# Mutations in a minibinder designed against a Flavobacteriaceae phage tail protein

The target was a phage tail protein from Flavobacteriaceae, possibly a single domain of it. The site ran along an exposed strand, roughly Leu17 to Ala27 of the target, and included the neighbouring strands and loops. A 79-residue minibinder paired its fourth strand with this edge, backbone to backbone, and laid its second helix alongside.

Target sequence: MSVTGKLIIDDKEINILSFSFRFNQIADINGKPTIKPIFQGLKLVIETRKDLDLADWAFAANQTKQLELRIYPAILGGKTRKLYFYDCHLVNWTNNFSSTGNQPISETLNITAAGVKGSNSTVEYSASWRTTFPQQEVEPTIIESDEPKFLGYHFENKQGEKIQAEQKITLVIQTENAEGETISINLNDDRLDFKYNNKVIENDTLTGVSITGEETRVNLITILEQE

Starting binder sequence: ELIIDFEYFLPEIEENEDEVTITYTYEDEDDITVIFSYNKSTLIITYELSINFEDGDLDEDVVDEVIDEFFEVVFGYYR

Predicted structure:
């Protein structure tokens, strides 16, 4: 009576033996975080399959894939948990053999990703090199509410560009039941500050944002962090 | 440093000159492991979640809770 993990890649569902993933975060000398976390990688151990060929992904420097980890419940009617990994590169690929076998029994994958999202999370990780932004799925739940909710925000820029100073970017705010509300958003970034309407945002807080729907877009200009 | 209360998980804290590490394991098995570390020399906090499906002993509610709590810890501090 146990849950199972599956990797979804290229329309294939593959048994996961184990996984781990890691984030790093810069802190001050007291251990207080100072910037947002950075995804450091996904390690997967998967069951070897003859119908799965990862060589083209492993050898192509520019080829990315979109991955989903599904965690299926052990009981009928339980909920499937999903973890999404976007714009993934396969960094290391190792086949594992038994001492008496002539076929691999498992494979270890080390994977980088530009985007990470949990199915229950209101926030997702996005690196500056991320190019894939699927439309967020709003899951109905038994706890649905008319109460306004701030679901999160992320930045968008032109495809393929690294976010740098003095660049036009779009802040995308995701909310629920908040149309017509006015909110304030703290935009803390270690390397960059932001301008709105040609004014530097004070205290890293953008104020007076009027919510127009489930998705609200605000144009900003990045600048180097003011000392 | 930070100690997070995961239900059914027992923390083990190790500290040396450069690093503090908190390891949470589920019961007496290492099928689910959460590791938080802080390196005093590099000033880097590391968050790691590991889940092993091989033994078939995982509890759906525990897996769901640990994943939710892990993301809450990683992202909840900097909104």
């Amino acid at each position: 009576m146990s849950v199972t993990g599956k990797l979804i890649i290229d329309d294939k569902e593959i048994n996961i033996l184990s996984f781990s993933f890691r984030f790093n975060q810069i802190a001050d000398i007291n251990g207080k975080p100072t910037i947002k976390p950075i995804f450091q990688g996904l390690k997967l151990v998967i069951e070897t399959r003859k119908d799965l060929d990862l060589a083209d992904w492993a050898f192509a420097a520019n080829q990315t894939k979109q991955l989903e980890l599904r965690i299926y419940p052990a009981i009928l009617g339980g909920k499937t948990r999903k973890l999404y990994f976007y714009d993934c590169h396969l960094v290391n690929w190792t086949n594992n053999f038994s001492s008496t076998g002539n076929q691999p029994i498992s494979e270890t994958l080390n994977i980088t990703a530009a985007g990470v999202k949990g199915s229950n999370s209101t926030v997702e990780y996005s690196a500056s090199w991320r190019t894939t932004f699927p439309q967020q799925e709003v899951e109905p739940t038994i706890i649905e509410s008319d109460e306004p909710k701030f679901l999160g925000y992320h930045f968008e820029n032109k495809q393929g560009e690294k976010i740098q100073a003095e660049q036009k970017i779009t802040l995308v705010i995701q909310t629920e039941n908040a149309e017509g509300e006015t909110i304030s958003i703290n935009l803390n970034d270690d390397r960059l500050d932001f301008k709105y309407n040609n004014k530097v945002i004070e205290n890293d807080t953008l104020t007076g944002v009027s919510i127009t729907g489930e998705e609200t877009r605000v144009n900003l200009i990045t600048i180097l962090e003011q000392e | 440093e930070l100690i997070i209360d995961f239900e059914y998980f027992l923390p083990e804290i190790e500290e040396n000159e450069d690093e503090v590490t908190i390891t949470y394991t589920y019961e007496d098995e290492d099928d689910i492991t959460v590791i938080f570390s802080y390196n005093k020399s590099t000033l880097i906090i590391t968050y790691e979640l590991s889940i092993n499906f091989e033994d078939g002993d995982l509890d759906e509610d525990v897996v769901d809770e640990v994943i939710d709590e892990f993301f809450e810890v990683v992202f909840g501090y900097y909104r």

All structures and effects described here were computed, with outcomes judged at the predicted interface, and none was measured. Mutations always refer to the binder. Each trial was built on and compared with the reference, the best design up to that point.

## The paired strand and the loop beyond it

In trial 1, F53L was expected to leave binding about the same. The binder's Phe53 had nestled among target Val3, Thr4, Gly5, Ile16, Leu17, Phe19 and Ile71. Leucine packed only against Ile16 and Phe19 but kept the backbone hydrogen bond to Leu17. New backbone bonds from binder Glu54 and Leu58 may have compensated for the smaller side chain. The starting design remained the reference.

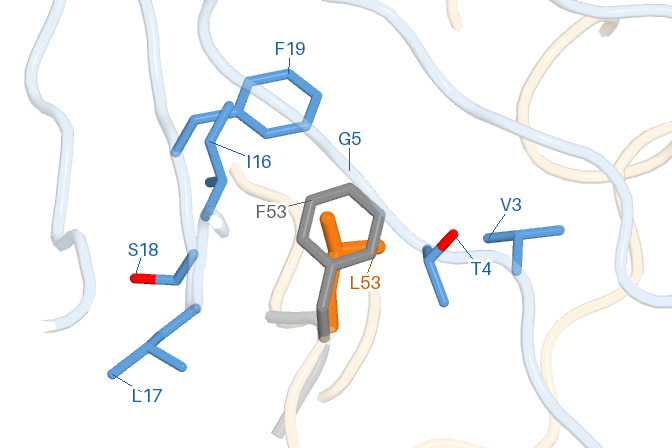
F53L beside target Val3, Ile16, Leu17 and Phe19, with the old side chain in gray, the new one in orange and target residues in blue. Only one of the repeated predictions is pictured each time, with dashes for its possible hydrogen bonds; the text counts only contacts that most of the models share.

Trial 2, S50T, also gave a binder of similar expected strength. Serine had only grazed target Phe19 and Ser20, whereas threonine, with its extra methyl group, rested against Ser20. This small addition was not kept.

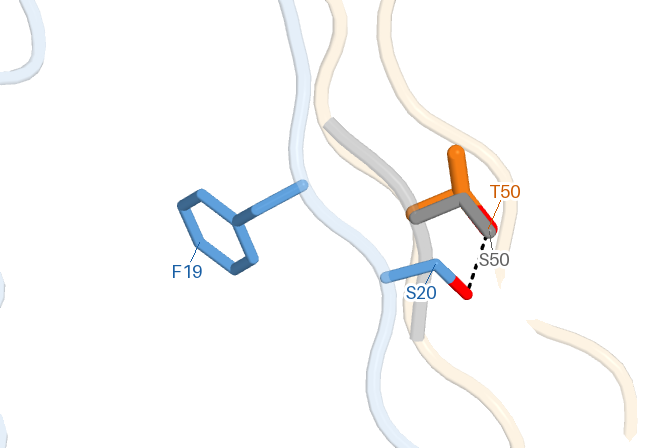
S50T beside target Phe19 and Ser20.

E48S, in trial 3, made no appreciable difference to predicted binding and was dropped. Glutamate had lain against target Arg22, which serine hardly reached, suggesting that this contact contributed little.

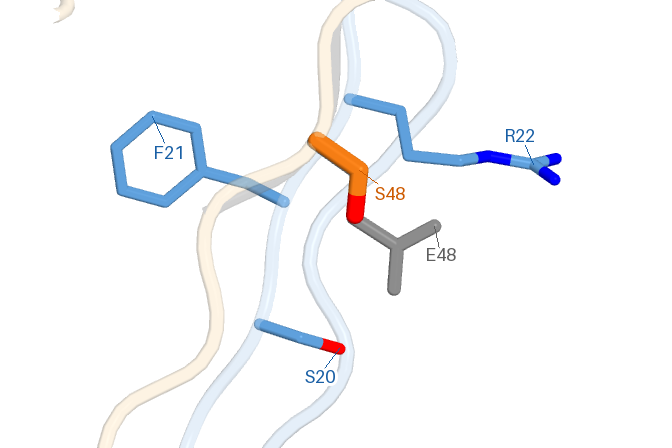
E48S beside target Ser20, Phe21 and Arg22.

## The second helix

Trial 4 combined I44L+F70L+F71W, and the result was expected to bind about as well as the reference. Binder residue 44 shifted from target Asn24 to Ile26. Both mutated helix positions kept target Phe21 but lost Phe23. The larger Trp71 still touched target Leu83 and Val116, reached Lys117 and Gly118, and hydrogen-bonded to the Val123 backbone. Binder Glu48 also formed a salt bridge with target Arg22. Gains and losses may have cancelled, and the set was not retained.

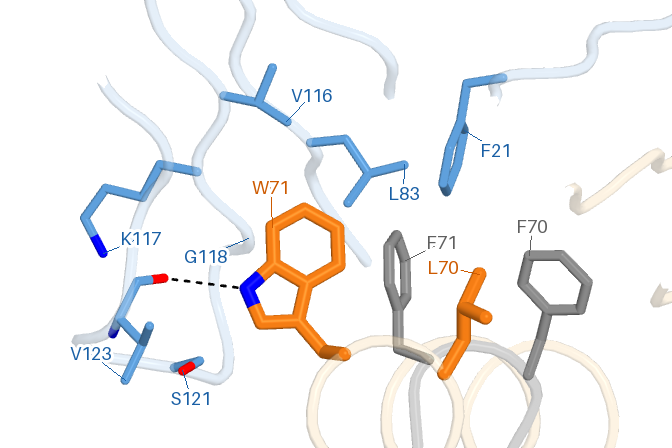
F71W and F70L beside target Phe21, Leu83, Val116 and Val123.

With E7K+E60Y+V73T, trial 5 produced a design expected to be a stronger binder. The binder's Glu60 had touched only target Pro73. Tyrosine spread across Ile71, Tyr72, Pro73 and Arg81 and hydrogen-bonded to the backbone of Lys79 and Arg81. Its broad ring and polar tip suited a patch that offered both packing surface and free backbone groups. Elsewhere, the salt bridge from binder Glu48 to target Arg22 appeared, and binder Gly56 lost a hydrogen bond to target Ser2.

Binder positions 7 and 73 made no steady target contact before or after. Tyr60 was therefore the most plausible source of the gain, although it was not tested alone. All three mutations entered the reference.

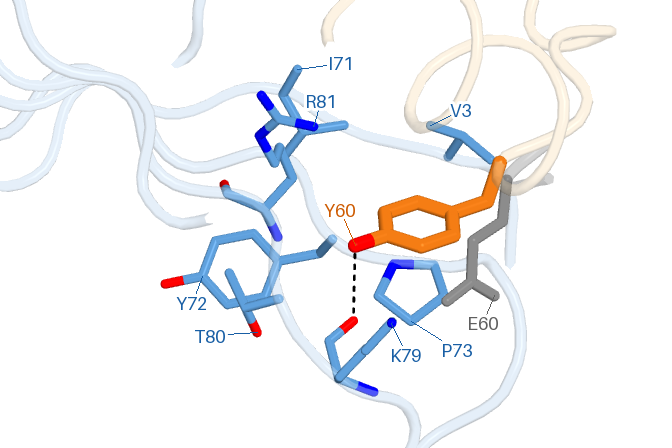
E60Y beside target Ile71, Tyr72, Pro73, Lys79 and Arg81.

## The ends of the paired strand

For E54Q, in trial 6, the expected binding strength was essentially unchanged. Glutamine lay against target Leu17 as glutamate had, so the charge appeared unimportant there. The reference kept Glu54.

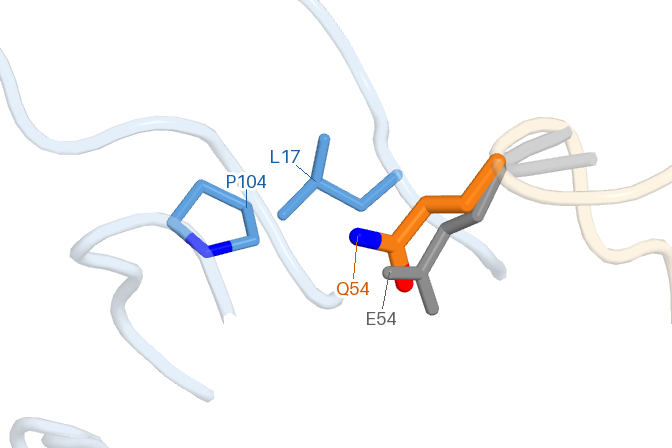
E54Q beside target Leu17 and Pro104.

Trial 7 introduced L43N+E48L+I51M and was expected to be neither a stronger nor a weaker binder. The binder's Asn43 kept the backbone pairing with target Ala27 but gave up packing on Ile29. Leu48 replaced the salt bridge to target Arg22 with nonpolar contact, and Met51 reproduced isoleucine's pairing and packing with target Phe19. Binder Tyr78 gained hydrogen bonds to the backbone of target Thr34 and Ile35, while binder Tyr38 lost its bond to target Asp28. Strand pairing uses main-chain atoms, which may explain this tolerance of new side chains. None was kept.

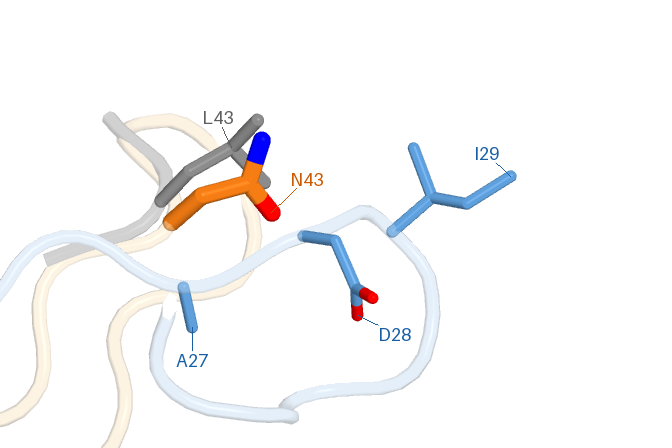
L43N beside target Ala27, Asp28 and Ile29.

In trial 8, L43M likewise yielded a binder of comparable expected strength and was set aside. Methionine preserved the contacts with target Ala27 and Ile29 and added Asp28. Together with the preceding trial, this suggested that position 43 had no strict side-chain requirement.

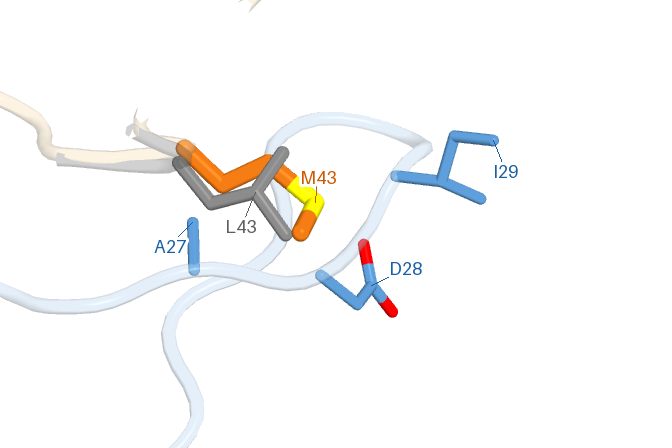
L43M beside target Ala27, Asp28 and Ile29.

## The surface around target Ile71

The design in trial 9, K7D+F53W+Y60L, was expected to be a weaker binder. The binder's Trp53 touched the same target residues as phenylalanine, and position 7 still had no steady contact. Leu60 packed against target Val3, Ile71 and Pro73, but lost Tyr72 and Arg81 and, lacking a hydroxyl, the hydrogen bonds to the target backbone. This fitted an important role for Tyr60, although the bulk of Trp53 or the charge reversal at position 7 could also have contributed. The reference stood.

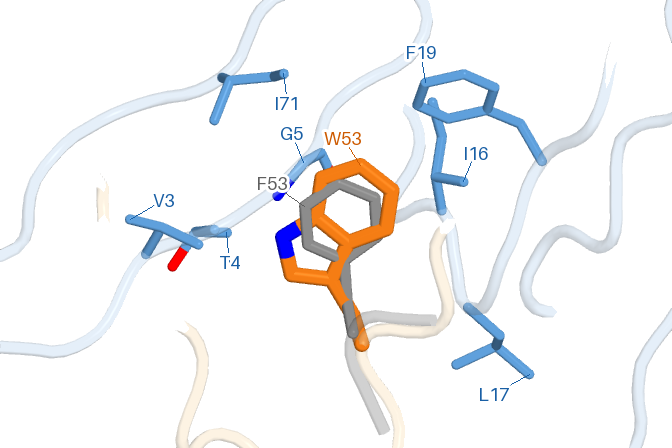
F53W beside target Val3, Ile16, Leu17, Phe19 and Ile71.

## The periphery

Trial 10 tested V20E alone, which was expected to make a much stronger binder. Neither valine nor glutamate in this binder loop made steady contact with the target, and the salt bridge between binder Glu48 and target Arg22 disappeared. The contacts did not explain the gain. A charged residue might have suited the loop better and steadied the binder's fold or placement, but this was conjecture. V20E was carried into the reference.

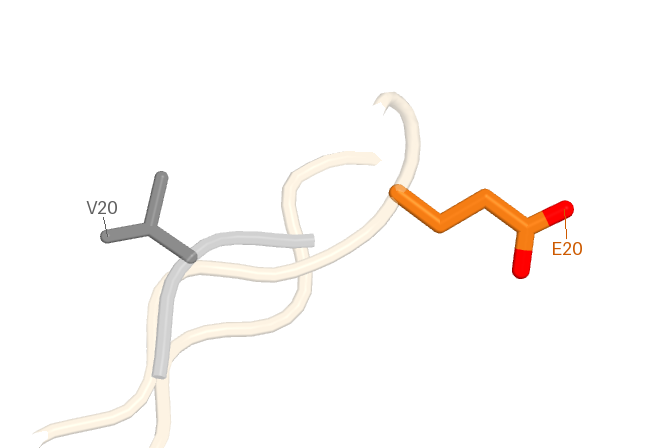
V20E, with the old binder superimposed on the new pose and no target residue near enough to be drawn.

Y38F, in trial 11, left the expected strength much as it was. Removing the hydroxyl eliminated hydrogen bonds to the backbone of target Asp28 and Ile29, while the ring stayed against Gly31. Those bonds apparently added little, perhaps because water could satisfy the same groups. The mutation was not adopted.

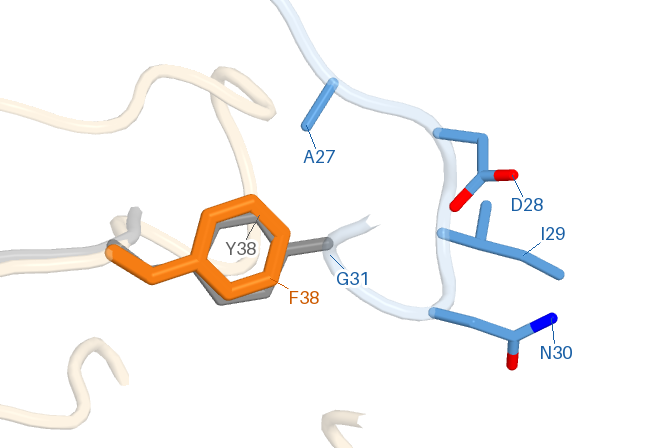
Y38F beside target Asp28, Ile29 and Gly31.

## The region around the target's Gly31 loop

Trial 12, L2P+I45L+I67H, was expected to bind on a par with the reference and was not carried forward. The binder's Pro2, like leucine before it, only brushed target Asn30 and Gly31. Leu45 preserved the backbone pairing with target Gln25 and the nonpolar contacts with Ala27 and Pro33, and also packed against Gln25. His67 stayed against target Arg81 and added Leu83. The existing packing thus survived largely intact.

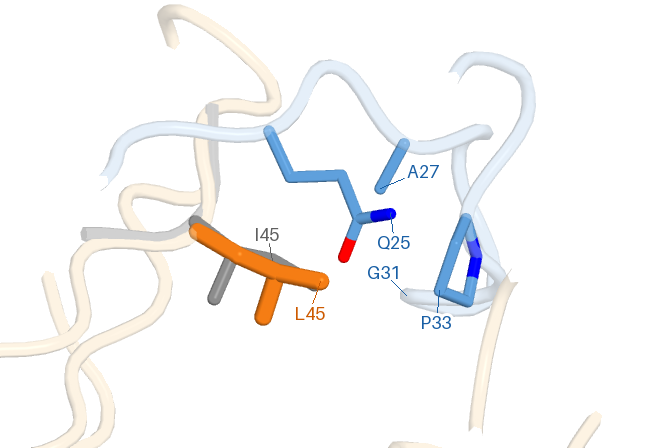
I45L beside target Gln25, Ala27 and Pro33.

In trial 13, I45Q+I51S+Y78N gave what was expected to be a weaker binder. The binder's Gln45 hydrogen-bonded to the backbone of target Gly31 but lost Pro33. Ser51 still paired with and touched target Phe19, though with less nonpolar surface to offer. Binder Tyr78 had packed along target Thr34, Ile35 and Lys36 and bonded to the backbone there, whereas asparagine made no steady contact. Poorer packing probably accounted for the decline, but no single mutation could be blamed. All were discarded.

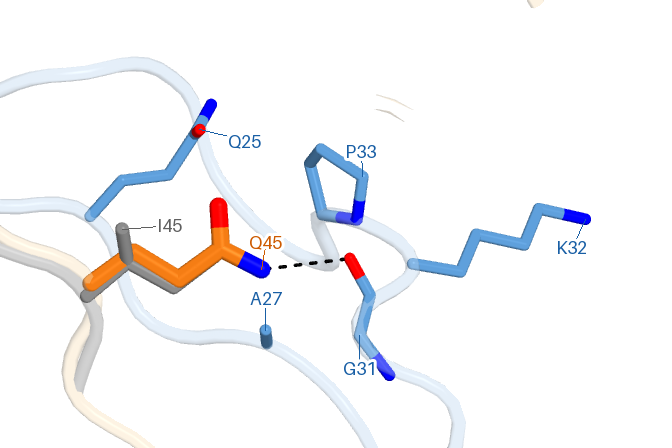
I45Q beside target Gln25, Ala27, Gly31 and Pro33.

For L2F+L58M+D64E, in trial 14, no real change in binding was expected. The binder's Phe2 settled against target Gly31, and Met58 covered target Val3 as leucine had. Binder Asp64 had formed a salt bridge and a hydrogen bond with target Arg81, but the longer glutamate only skimmed Arg81 and Asn120. Either that pairing was dispensable or the other mutations offset its loss. The reference was unchanged.

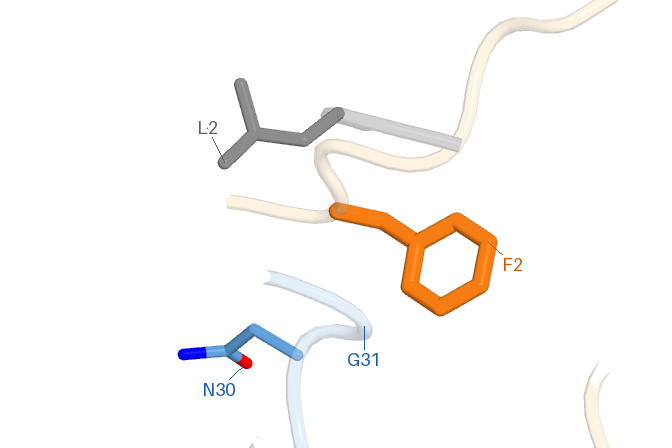
L2F beside target Asn30 and Gly31, with the old binder superimposed on the new pose.

Trial 15 brought together I45N+Y47V+F70D, and a weaker binder was expected. The binder's Asn45 traded packing on target Ala27 and Pro33 for a hydrogen bond to the Gly31 backbone. Val47 kept its backbone pairing but lost tyrosine's packing on target Phe23 and Gln25 and its hydrogen bond to Gln25. Asp70 scarcely reached target Phe21, where phenylalanine had covered both Phe21 and Phe23.

The strand remained paired and the salt bridge from binder Glu48 to target Arg22 returned. The likely cost was therefore the loss of nonpolar cover, perhaps worsened by a charge near the target's aromatic rings. The individual effects could not be separated, and the set was rejected.

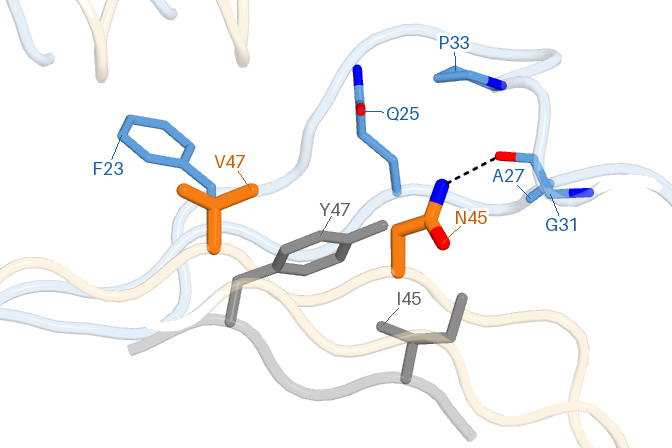
I45N and Y47V beside target Phe23, Gln25, Ala27, Gly31 and Pro33.

## The binder's C-terminus

In trial 16, R79N was expected to bind about as strongly as the reference. Neither side chain held a steady contact with the target, and the mutation was not kept.

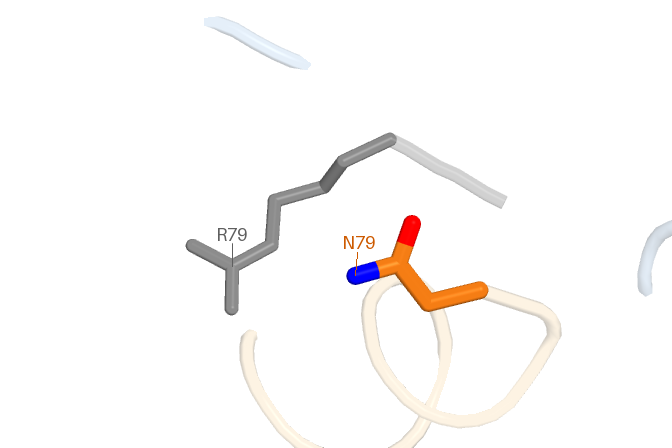
R79N, with the old binder superimposed on the new pose and no target residue within drawing range.

## The resulting design and what the target favored

The best design was that of trial 10, carrying E7K+V20E+E60Y+V73T. It was expected to be a much stronger binder than the starting design, and its interface was predicted with confidence.

Final binder sequence: ELIIDFKYFLPEIEENEDEETITYTYEDEDDITVIFSYNKSTLIITYELSINFEDGDLDYDVVDEVIDEFFETVFGYYR

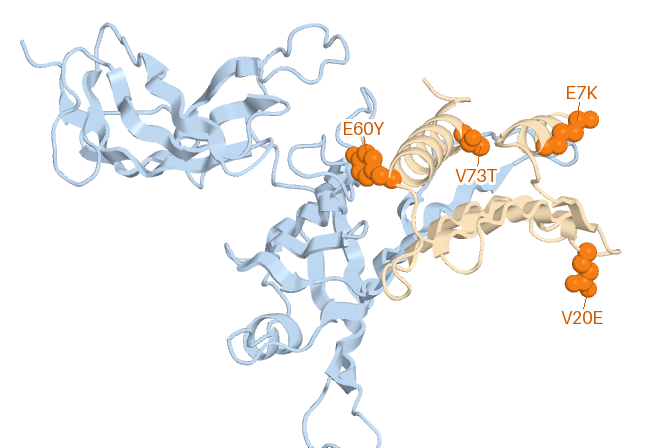
The whole final complex, with the target in pale blue, the binder in pale orange and side chains that differ from the start as orange spheres.

The predictions favored a binder strand, residues 43 to 53, paired with the target's edge and backed by hydrophobic side chains. Binder Ile45 covered target Ala27 and Pro33, Tyr47 covered Phe23, Leu49 covered Phe21, and Ile51 and Phe53 covered Phe19. On the helix, binder Phe70, Phe71, Val74 and Phe75 extended this cover over target Phe21 and Phe23. Other sizeable nonpolar residues were tolerated at binder positions 45, 51, 53, 70 and 71.

The preferred designs also had tyrosine at binder position 60, able both to pack near target Pro73 and to bond to the backbone of Lys79 and Arg81. Glutamate was strongly favored over valine at binder position 20, for reasons the contacts did not reveal. Binder positions 38, 43, 48, 50, 54 and 79 were permissive, and a salt bridge to target Arg22 did not track with predicted strength.

The predictions argued against combinations that removed Tyr60 or put polar or smaller residues at the binder's packing positions 45, 47, 51, 70 and 78. These were tested only in groups, but the designs that lost such packing were expected to be weaker binders, even when the strand stayed paired and new hydrogen bonds formed.